User: The target is a DUF7344 domain-containing protein from Halobacteria.

Target sequence: MREDASRMAEDTWESLLTAISDPYRRQLLVALLDHNPQDDADLDPLDVVAETERESTVLESELVHNHLPKLDAMEIIRWDRDSGEISTGPEWDEVAPILELIHDHREDLPDGWL

Starting nanobody, numbered sequentially along the chain: QVQLQESGGGLVQAGGSLRLSCAASGQISSNYSMGWFRQAPGKEREFVALIGAGTSRTYYADSVQGRFTISRDNAETTVYLQMNSLKPEDTAVYYCAATNSINTVKQERYHYWGQGTQVTVSS

Reply: The complexes of target and binder are models, so every structure and binding outcome here is a prediction rather than a measurement.

User: What does Y59I do in the binder's CDR2?

Reply: It is computed to be unfavorable. Tyr59 rests against the target's loop residue Pro37, whereas the isoleucine variant cannot be placed reliably. A short, branched side chain may be a poor substitute for a flat ring against proline.

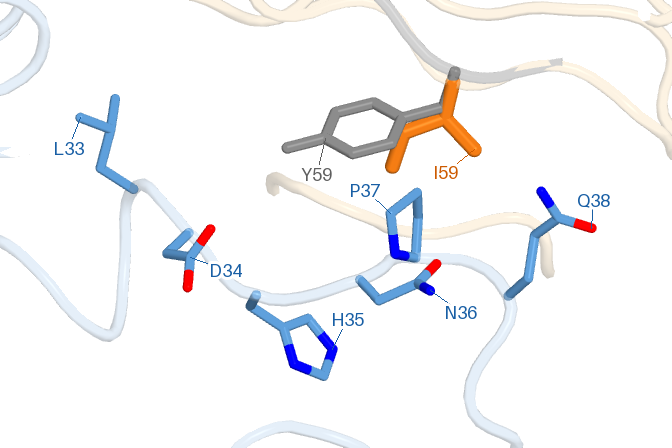
Y59I overlaid on the earlier pose near target residues Leu33 to Gln38, with the old side chain gray, the new one orange and the target blue. Each close-up shows one of several predicted models, with close polar atoms joined by dashes; the text counts only contacts that most of the models share.

User: And L50G, also in CDR2?

Reply: This replacement is computed to be unfavorable too. The binder's Leu50 touches the target's Pro37, and with glycine the binding arrangement becomes uncertain. Removing the side chain probably leaves a gap and loosens the binder locally.

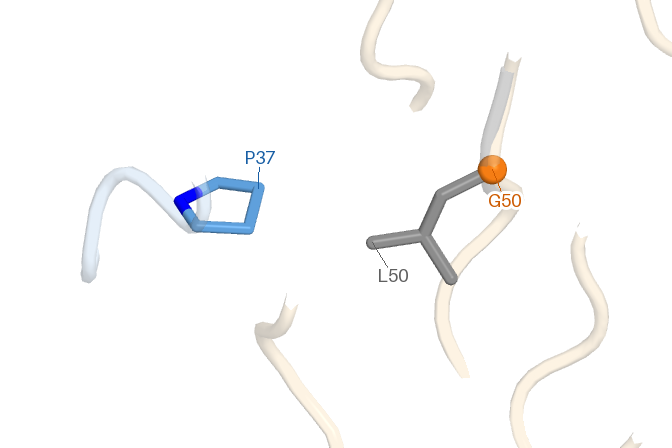
L50G overlaid on the earlier pose beside the target's Pro37.

User: How does I102R fare in CDR3?

Reply: The computed effect is unfavorable. Ile102 sits against the target's Leu32, Ser87 and Thr88, while arginine yields no dependable model of the complex. Burying a charge in this partly nonpolar site is likely costly.

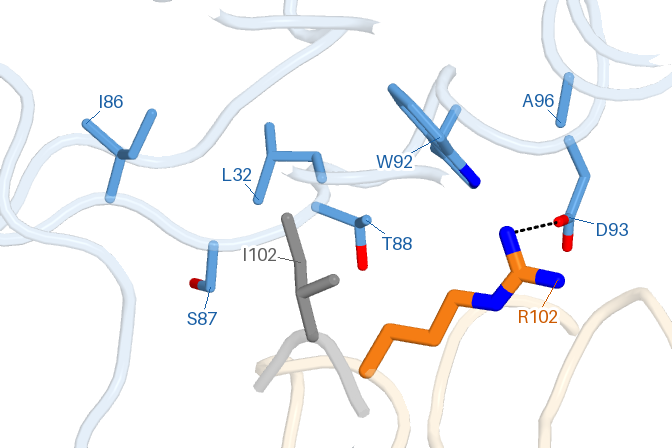
I102R with target residues Leu32, Ile86, Ser87, Thr88 and Trp92.

User: What about Y59F?

Reply: Y59F is computed to be favorable, and this variant becomes the current lead. Where tyrosine meets only the target's Pro37, phenylalanine lies along Asp34, His35, Asn36 and Pro37. The binder's framework residue Phe47 also gains contact with the target's Gln38. Losing the hydroxyl may let the ring settle closer to this loop.

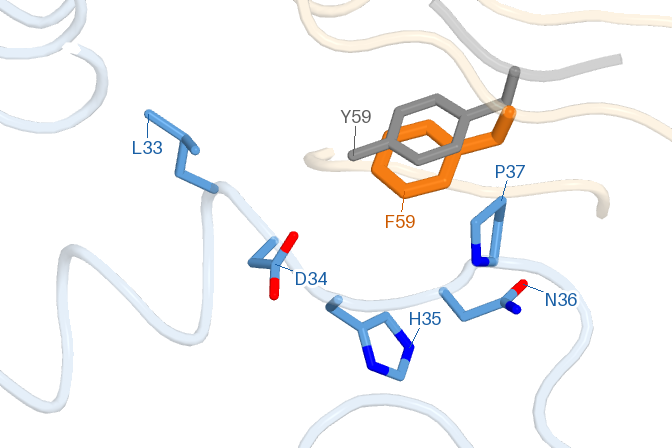
Y59F alongside target residues Leu33 to Pro37.

User: Suppose N31T in CDR1 is combined with F59N.

Reply: The pair is computed to be unfavorable. Thr31 keeps the backbone hydrogen bond to the target's Thr88 and touches Asp93, but lacks Asn31's bond to the Gly89 backbone. At binder position 59, asparagine reaches only the target's Pro37, and the binder's Asn103 loses its bond to the target's Leu33 backbone. Either replacement could be responsible.

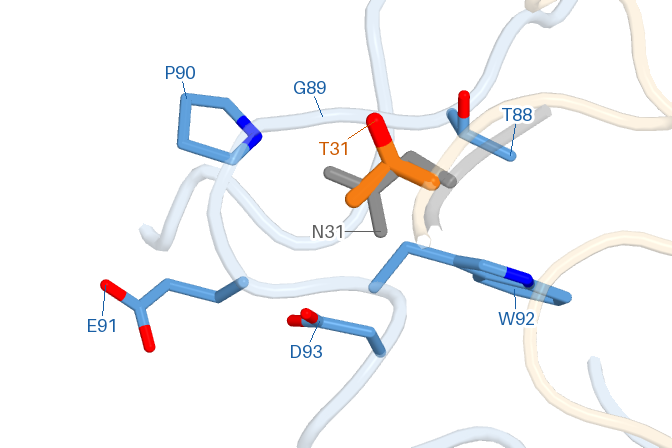
N31T beside target residues Thr88 to Asp93.

User: What happens with R57F in CDR2?

Reply: It is computed to be strongly unfavorable. In the current lead, Arg57 forms a salt bridge with the target's Asp34 and leans on Leu33 and Glu100. Phenylalanine gives no trustworthy placement, plausibly because it has no positive charge to offer these acidic surroundings.

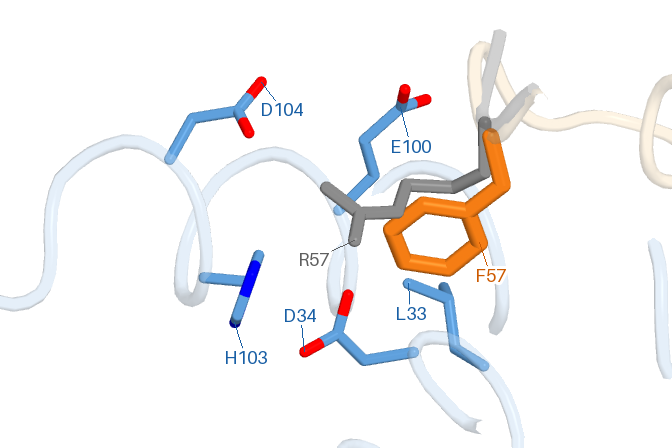
R57F overlaid on the earlier pose near the target's Leu33, Asp34, Glu100 and Asp104.

User: And R57V together with V105P in CDR3?

Reply: That variant is also computed to be strongly unfavorable, and its position on the target is unresolved. Valine cannot make Arg57's salt bridge to the target's Asp34. Proline replaces a valine that touches the target's Pro37, and may constrain CDR3. Their separate effects are unknown.

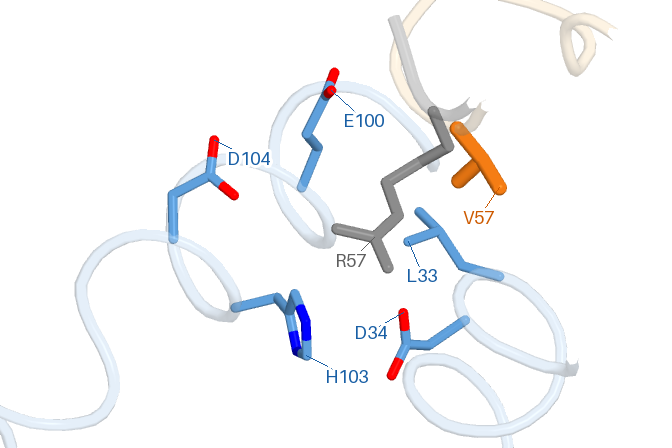
R57V overlaid on the earlier pose near the target's Leu33, Asp34 and Glu100.

User: How about N31L with F59L?

Reply: Together they are computed to be about neutral, so the current lead stays. Leu31 keeps the backbone bond to the target's Thr88 and trades the Gly89 hydrogen bond for packing against Thr88, Gly89, Trp92 and Asp93. The binder's Leu59 touches only the target's Pro37.

CDR3 rearranges too. The binder's Asn103 releases the target backbone at Leu32, Leu33 and His35 but pairs backbone to backbone with Leu43. The binder's Ile102 pairs likewise with the target's Ile86, and the binder's Ser101 meets the target's Glu85. These gains and losses seem to cancel.

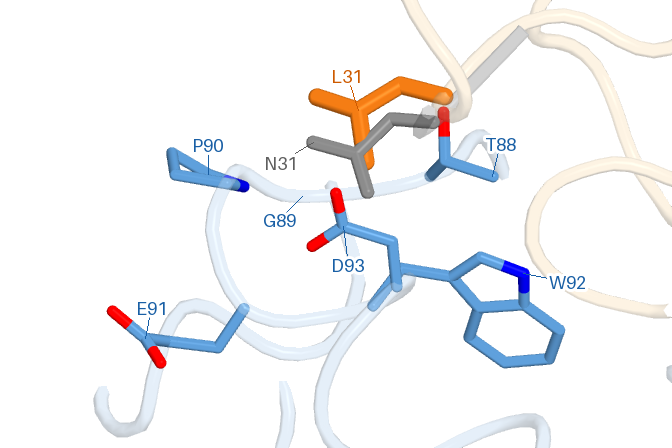
N31L with the target's Thr88, Gly89, Trp92 and Asp93.

User: What does G54L do in CDR2?

Reply: The computed result is strongly unfavorable. Gly54 only grazes the target's helix at Ala96 and Pro97, and with leucine no clear binding mode emerges. There may be no room for a large side chain, or the binder's loop may need glycine's backbone freedom.

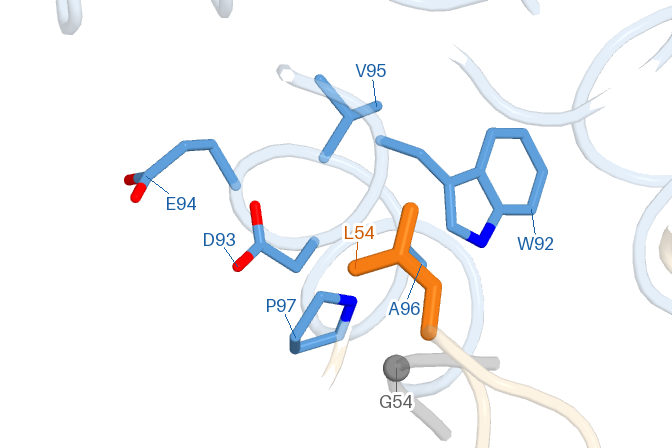
G54L overlaid on the earlier pose beside target residues Trp92 to Pro97.

User: What if L50W accompanies G54I?

Reply: This combination is computed to be strongly unfavorable, leaving the docking uncertain. In the current lead, the binder's Leu50 just brushes the target's Pro37, as its Gly54 does the target's Ala96 and Pro97. Both replacements add bulk. Crowding at position 54 would agree with G54L, but the tryptophan cannot be judged separately.

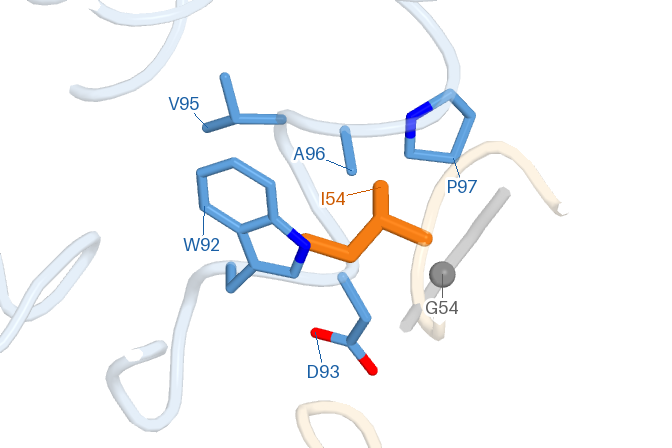
G54I overlaid on the earlier pose near the target's Trp92, Ala96 and Pro97.

User: How does F59M compare?

Reply: Methionine here is computed to be strongly unfavorable. Phe59 covers the target loop from Asp34 to Pro37, whereas this variant has no well-defined pose. Hydrophobicity alone seems insufficient, and a flexible chain may support the loop less well than a rigid ring.

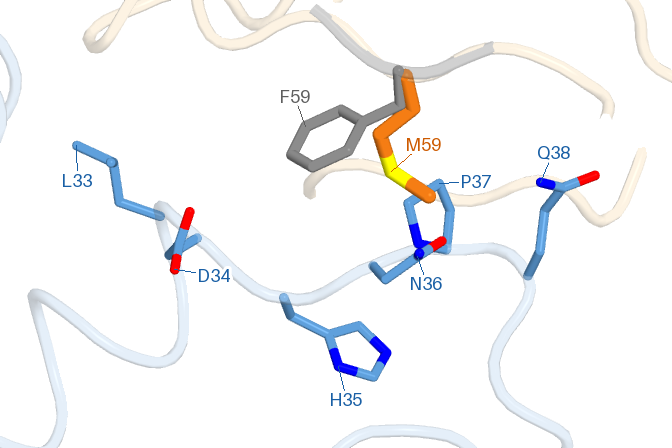
F59M overlaid on the earlier pose along target residues Leu33 to Gln38.

User: What about N103F in CDR3?

Reply: N103F is computed to be strongly unfavorable. The binder's Asn103 hydrogen-bonds to the target backbone at Leu32, Leu33 and His35, and touches Pro37. Phenylalanine, for which the model finds no reliable fit, cannot supply those bonds and is probably too large for the spot.

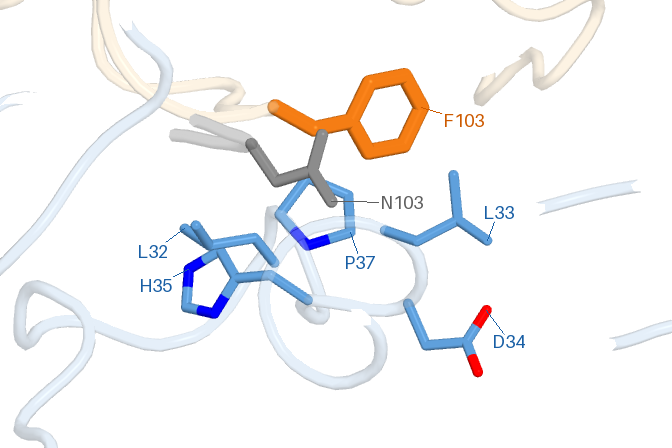
N103F with the target's Leu32, Leu33, His35 and Pro37.

User: And R109W, further along CDR3?

Reply: Its computed effect is strongly unfavorable. Arg109 forms salt bridges with the target's Asp42 and Glu85, while the tryptophan variant lacks a convincing placement. A bulky neutral ring presumably leaves those carboxylates without their partner.

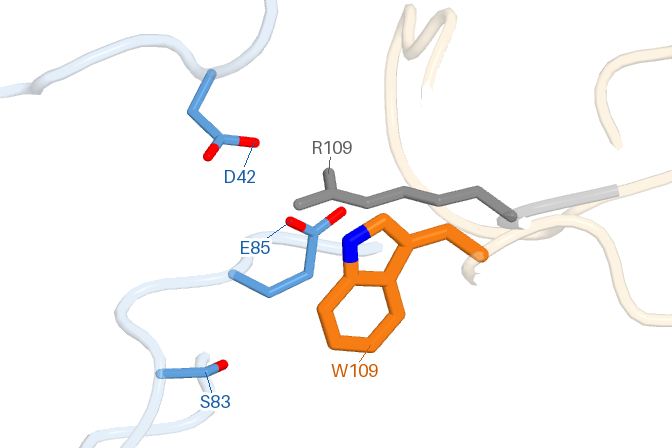
R109W near the target's Asp42, Ser83 and Glu85.

User: What comes of N31I plus R57M?

Reply: The two together are computed to be strongly unfavorable, with no dependable complex. Isoleucine cannot reproduce Asn31's side-chain bond to the target's Gly89. Methionine has much of Arg57's length but no charge for the target's Asp34. That fits the other replacements at binder position 57, though N31I may contribute.

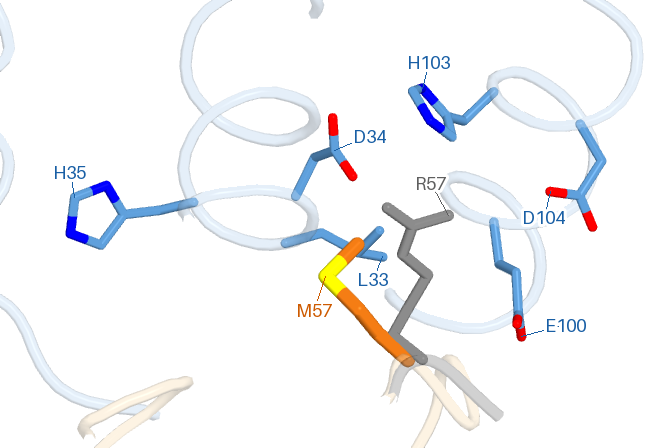
R57M overlaid on the earlier pose near the target's Leu33, Asp34 and Glu100.

User: And F59L paired with N103A?

Reply: This variant is computed to be strongly unfavorable, and its pose is in doubt. It removes both the ring lying along the target's Asp34 to Pro37 and the amide bonding to the backbone of Leu32, Leu33 and His35. Since F59L is tolerated alongside N31L, suspicion falls on N103A, but that neutral variant also loses these bonds, so the cause stays open.

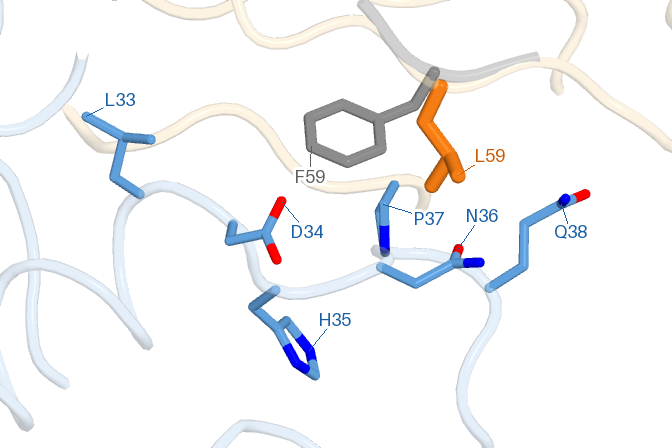
F59L overlaid on the earlier pose along target residues Leu33 to Gln38.

User: What about N31D with S56D in CDR2?

Reply: They are computed to be unfavorable, and the model cannot settle on a pose. In the current lead, Asn31 bonds to the target's Thr88 and Gly89, and Ser56 to the target's Glu100 through both backbone and side chain. Aspartate side chains cannot normally donate hydrogen bonds, and one would face a glutamate. Either change might explain the result.

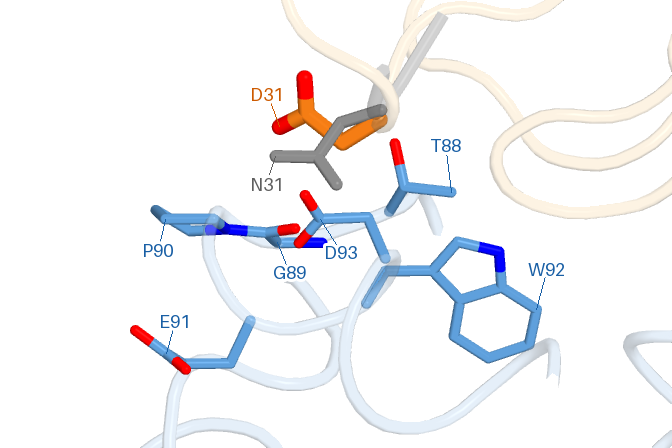
N31D beside target residues Thr88 to Asp93.

User: How do S30D in CDR1 and V105N fare?

Reply: The pair is computed to be favorable and is carried forward as the current lead. Asn105 keeps valine's contact with the target's Pro37 and adds hydrogen bonds to the Pro37 backbone and to Gln38. The binder's Asn31 engages the target's Thr88 and Gly89 more fully, although the binder's Asn103 no longer touches Pro37.

Asp30 still touches the target's Asp93, but replaces serine's hydrogen bond with a close approach of like charges. The contacts make Asn105 the likelier source of the gain, though neither replacement is tested alone.

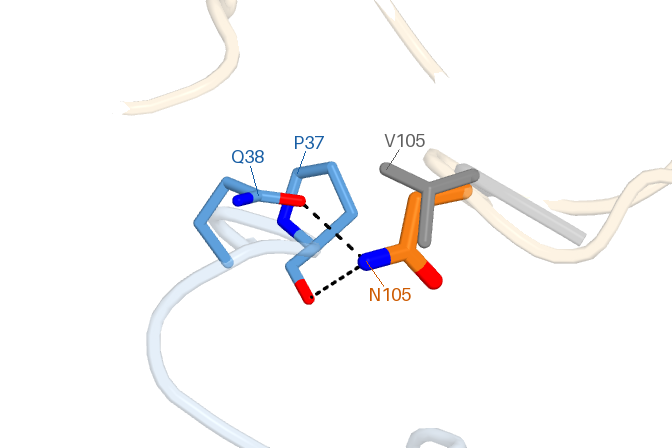
V105N with the target's Pro37 and Gln38.

User: What does I102F do?

Reply: It is computed to be favorable, and the current lead now includes it. Ile102 by this stage contacts the target's Leu32, Ile86, Ser87, Thr88 and Trp92. Phenylalanine keeps all of these and also reaches Ile77, while the binder's Arg57 loses its packing against the target's Glu100. The larger ring appears to fill a mostly hydrophobic pocket better, which also fits the outcome with arginine here.

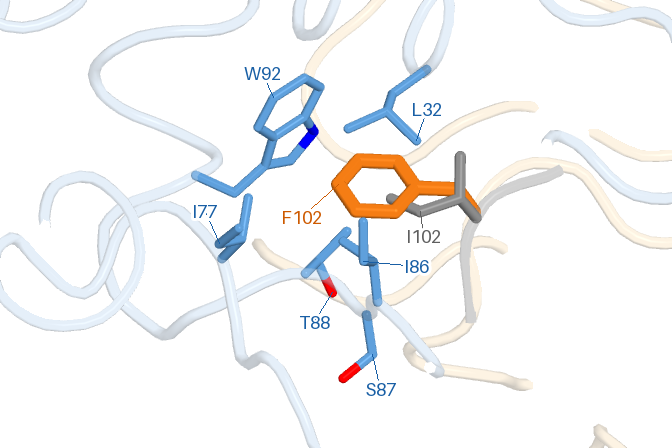
I102F among the target's Leu32, Ile77, Ile86, Ser87, Thr88 and Trp92.

User: And N100Q with T104A, both in CDR3?

Reply: This variant is computed to be unfavorable. The binder's Gln100 retains backbone pairing with the target's Thr88 but loses a further bond to it. Ala104, like threonine, only skims the target's Pro37. The binder's Asn31 also gives up bonds to Thr88 and contact with Gly89.

There are gains, with the binder's Leu50, Ser101 and Phe102 engaging the target's Pro37, Glu85 and His35, respectively. The thinner network around Thr88 may outweigh them, but neither replacement can be singled out.

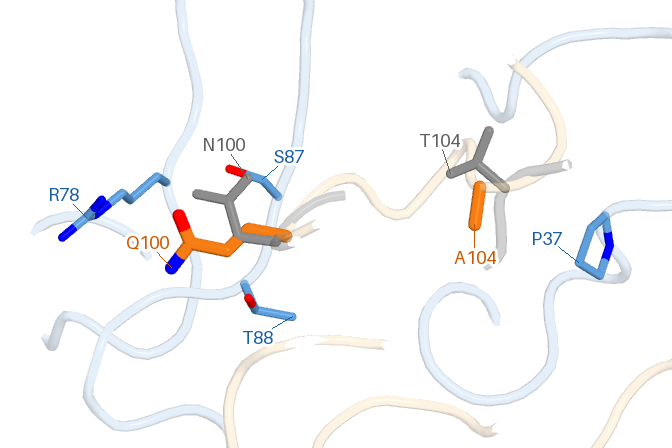
N100Q and T104A with the target's Pro37, Arg78, Ser87 and Thr88.

User: Which design comes out best overall?

Reply: The one carrying S30D, Y59F, I102F and V105N. It is computed to be far more favorable than the starting nanobody, and its interface is modeled with confidence.

Final sequence: QVQLQESGGGLVQAGGSLRLSCAASGQISDNYSMGWFRQAPGKEREFVALIGAGTSRTFYADSVQGRFTISRDNAETTVYLQMNSLKPEDTAVYYCAATNSFNTNKQERYHYWGQGTQVTVSS

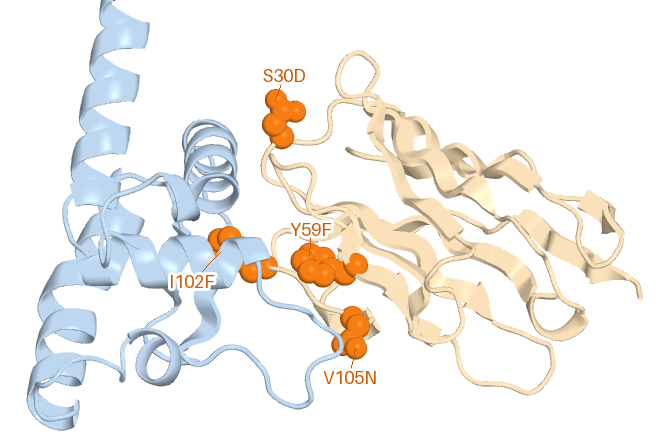
The whole final complex, with the target pale blue, the binder pale orange and the side chains that differ from the start as orange spheres.

User: What does this target want from a binder?

Reply: The predictions favor phenylalanine at two binder positions: 102, in the pocket lined by the target's Leu32, Ile77, Ile86 and Trp92, and 59, along the target's Asp34 to Pro37.

Around these, they favor small polar side chains. The binder's Asn31 and Asn100 hold the target's Thr88, its Asn103 bonds to the target backbone at Leu32, Leu33 and His35, and its Asn105 to the target's Pro37 and Gln38. The binder's Ser56 pairs with the target's Glu100. Position 31 has some latitude, since leucine is tolerated together with F59L.

Positive charge is favored opposite the acidic patches. In the final model, the binder's Arg57 bridges to the target's Asp34, Glu100 and Asp104, its Arg109 to Asp42 and Glu85, and its Lys106 to Asp42. The binder's Asp30 is carried along without evidence that it helps.

On the binder, the predictions argue against removing either arginine, putting charge at 102, adding bulk at 54 or 103, cutting Leu50 back to glycine, and using isoleucine or methionine at 59.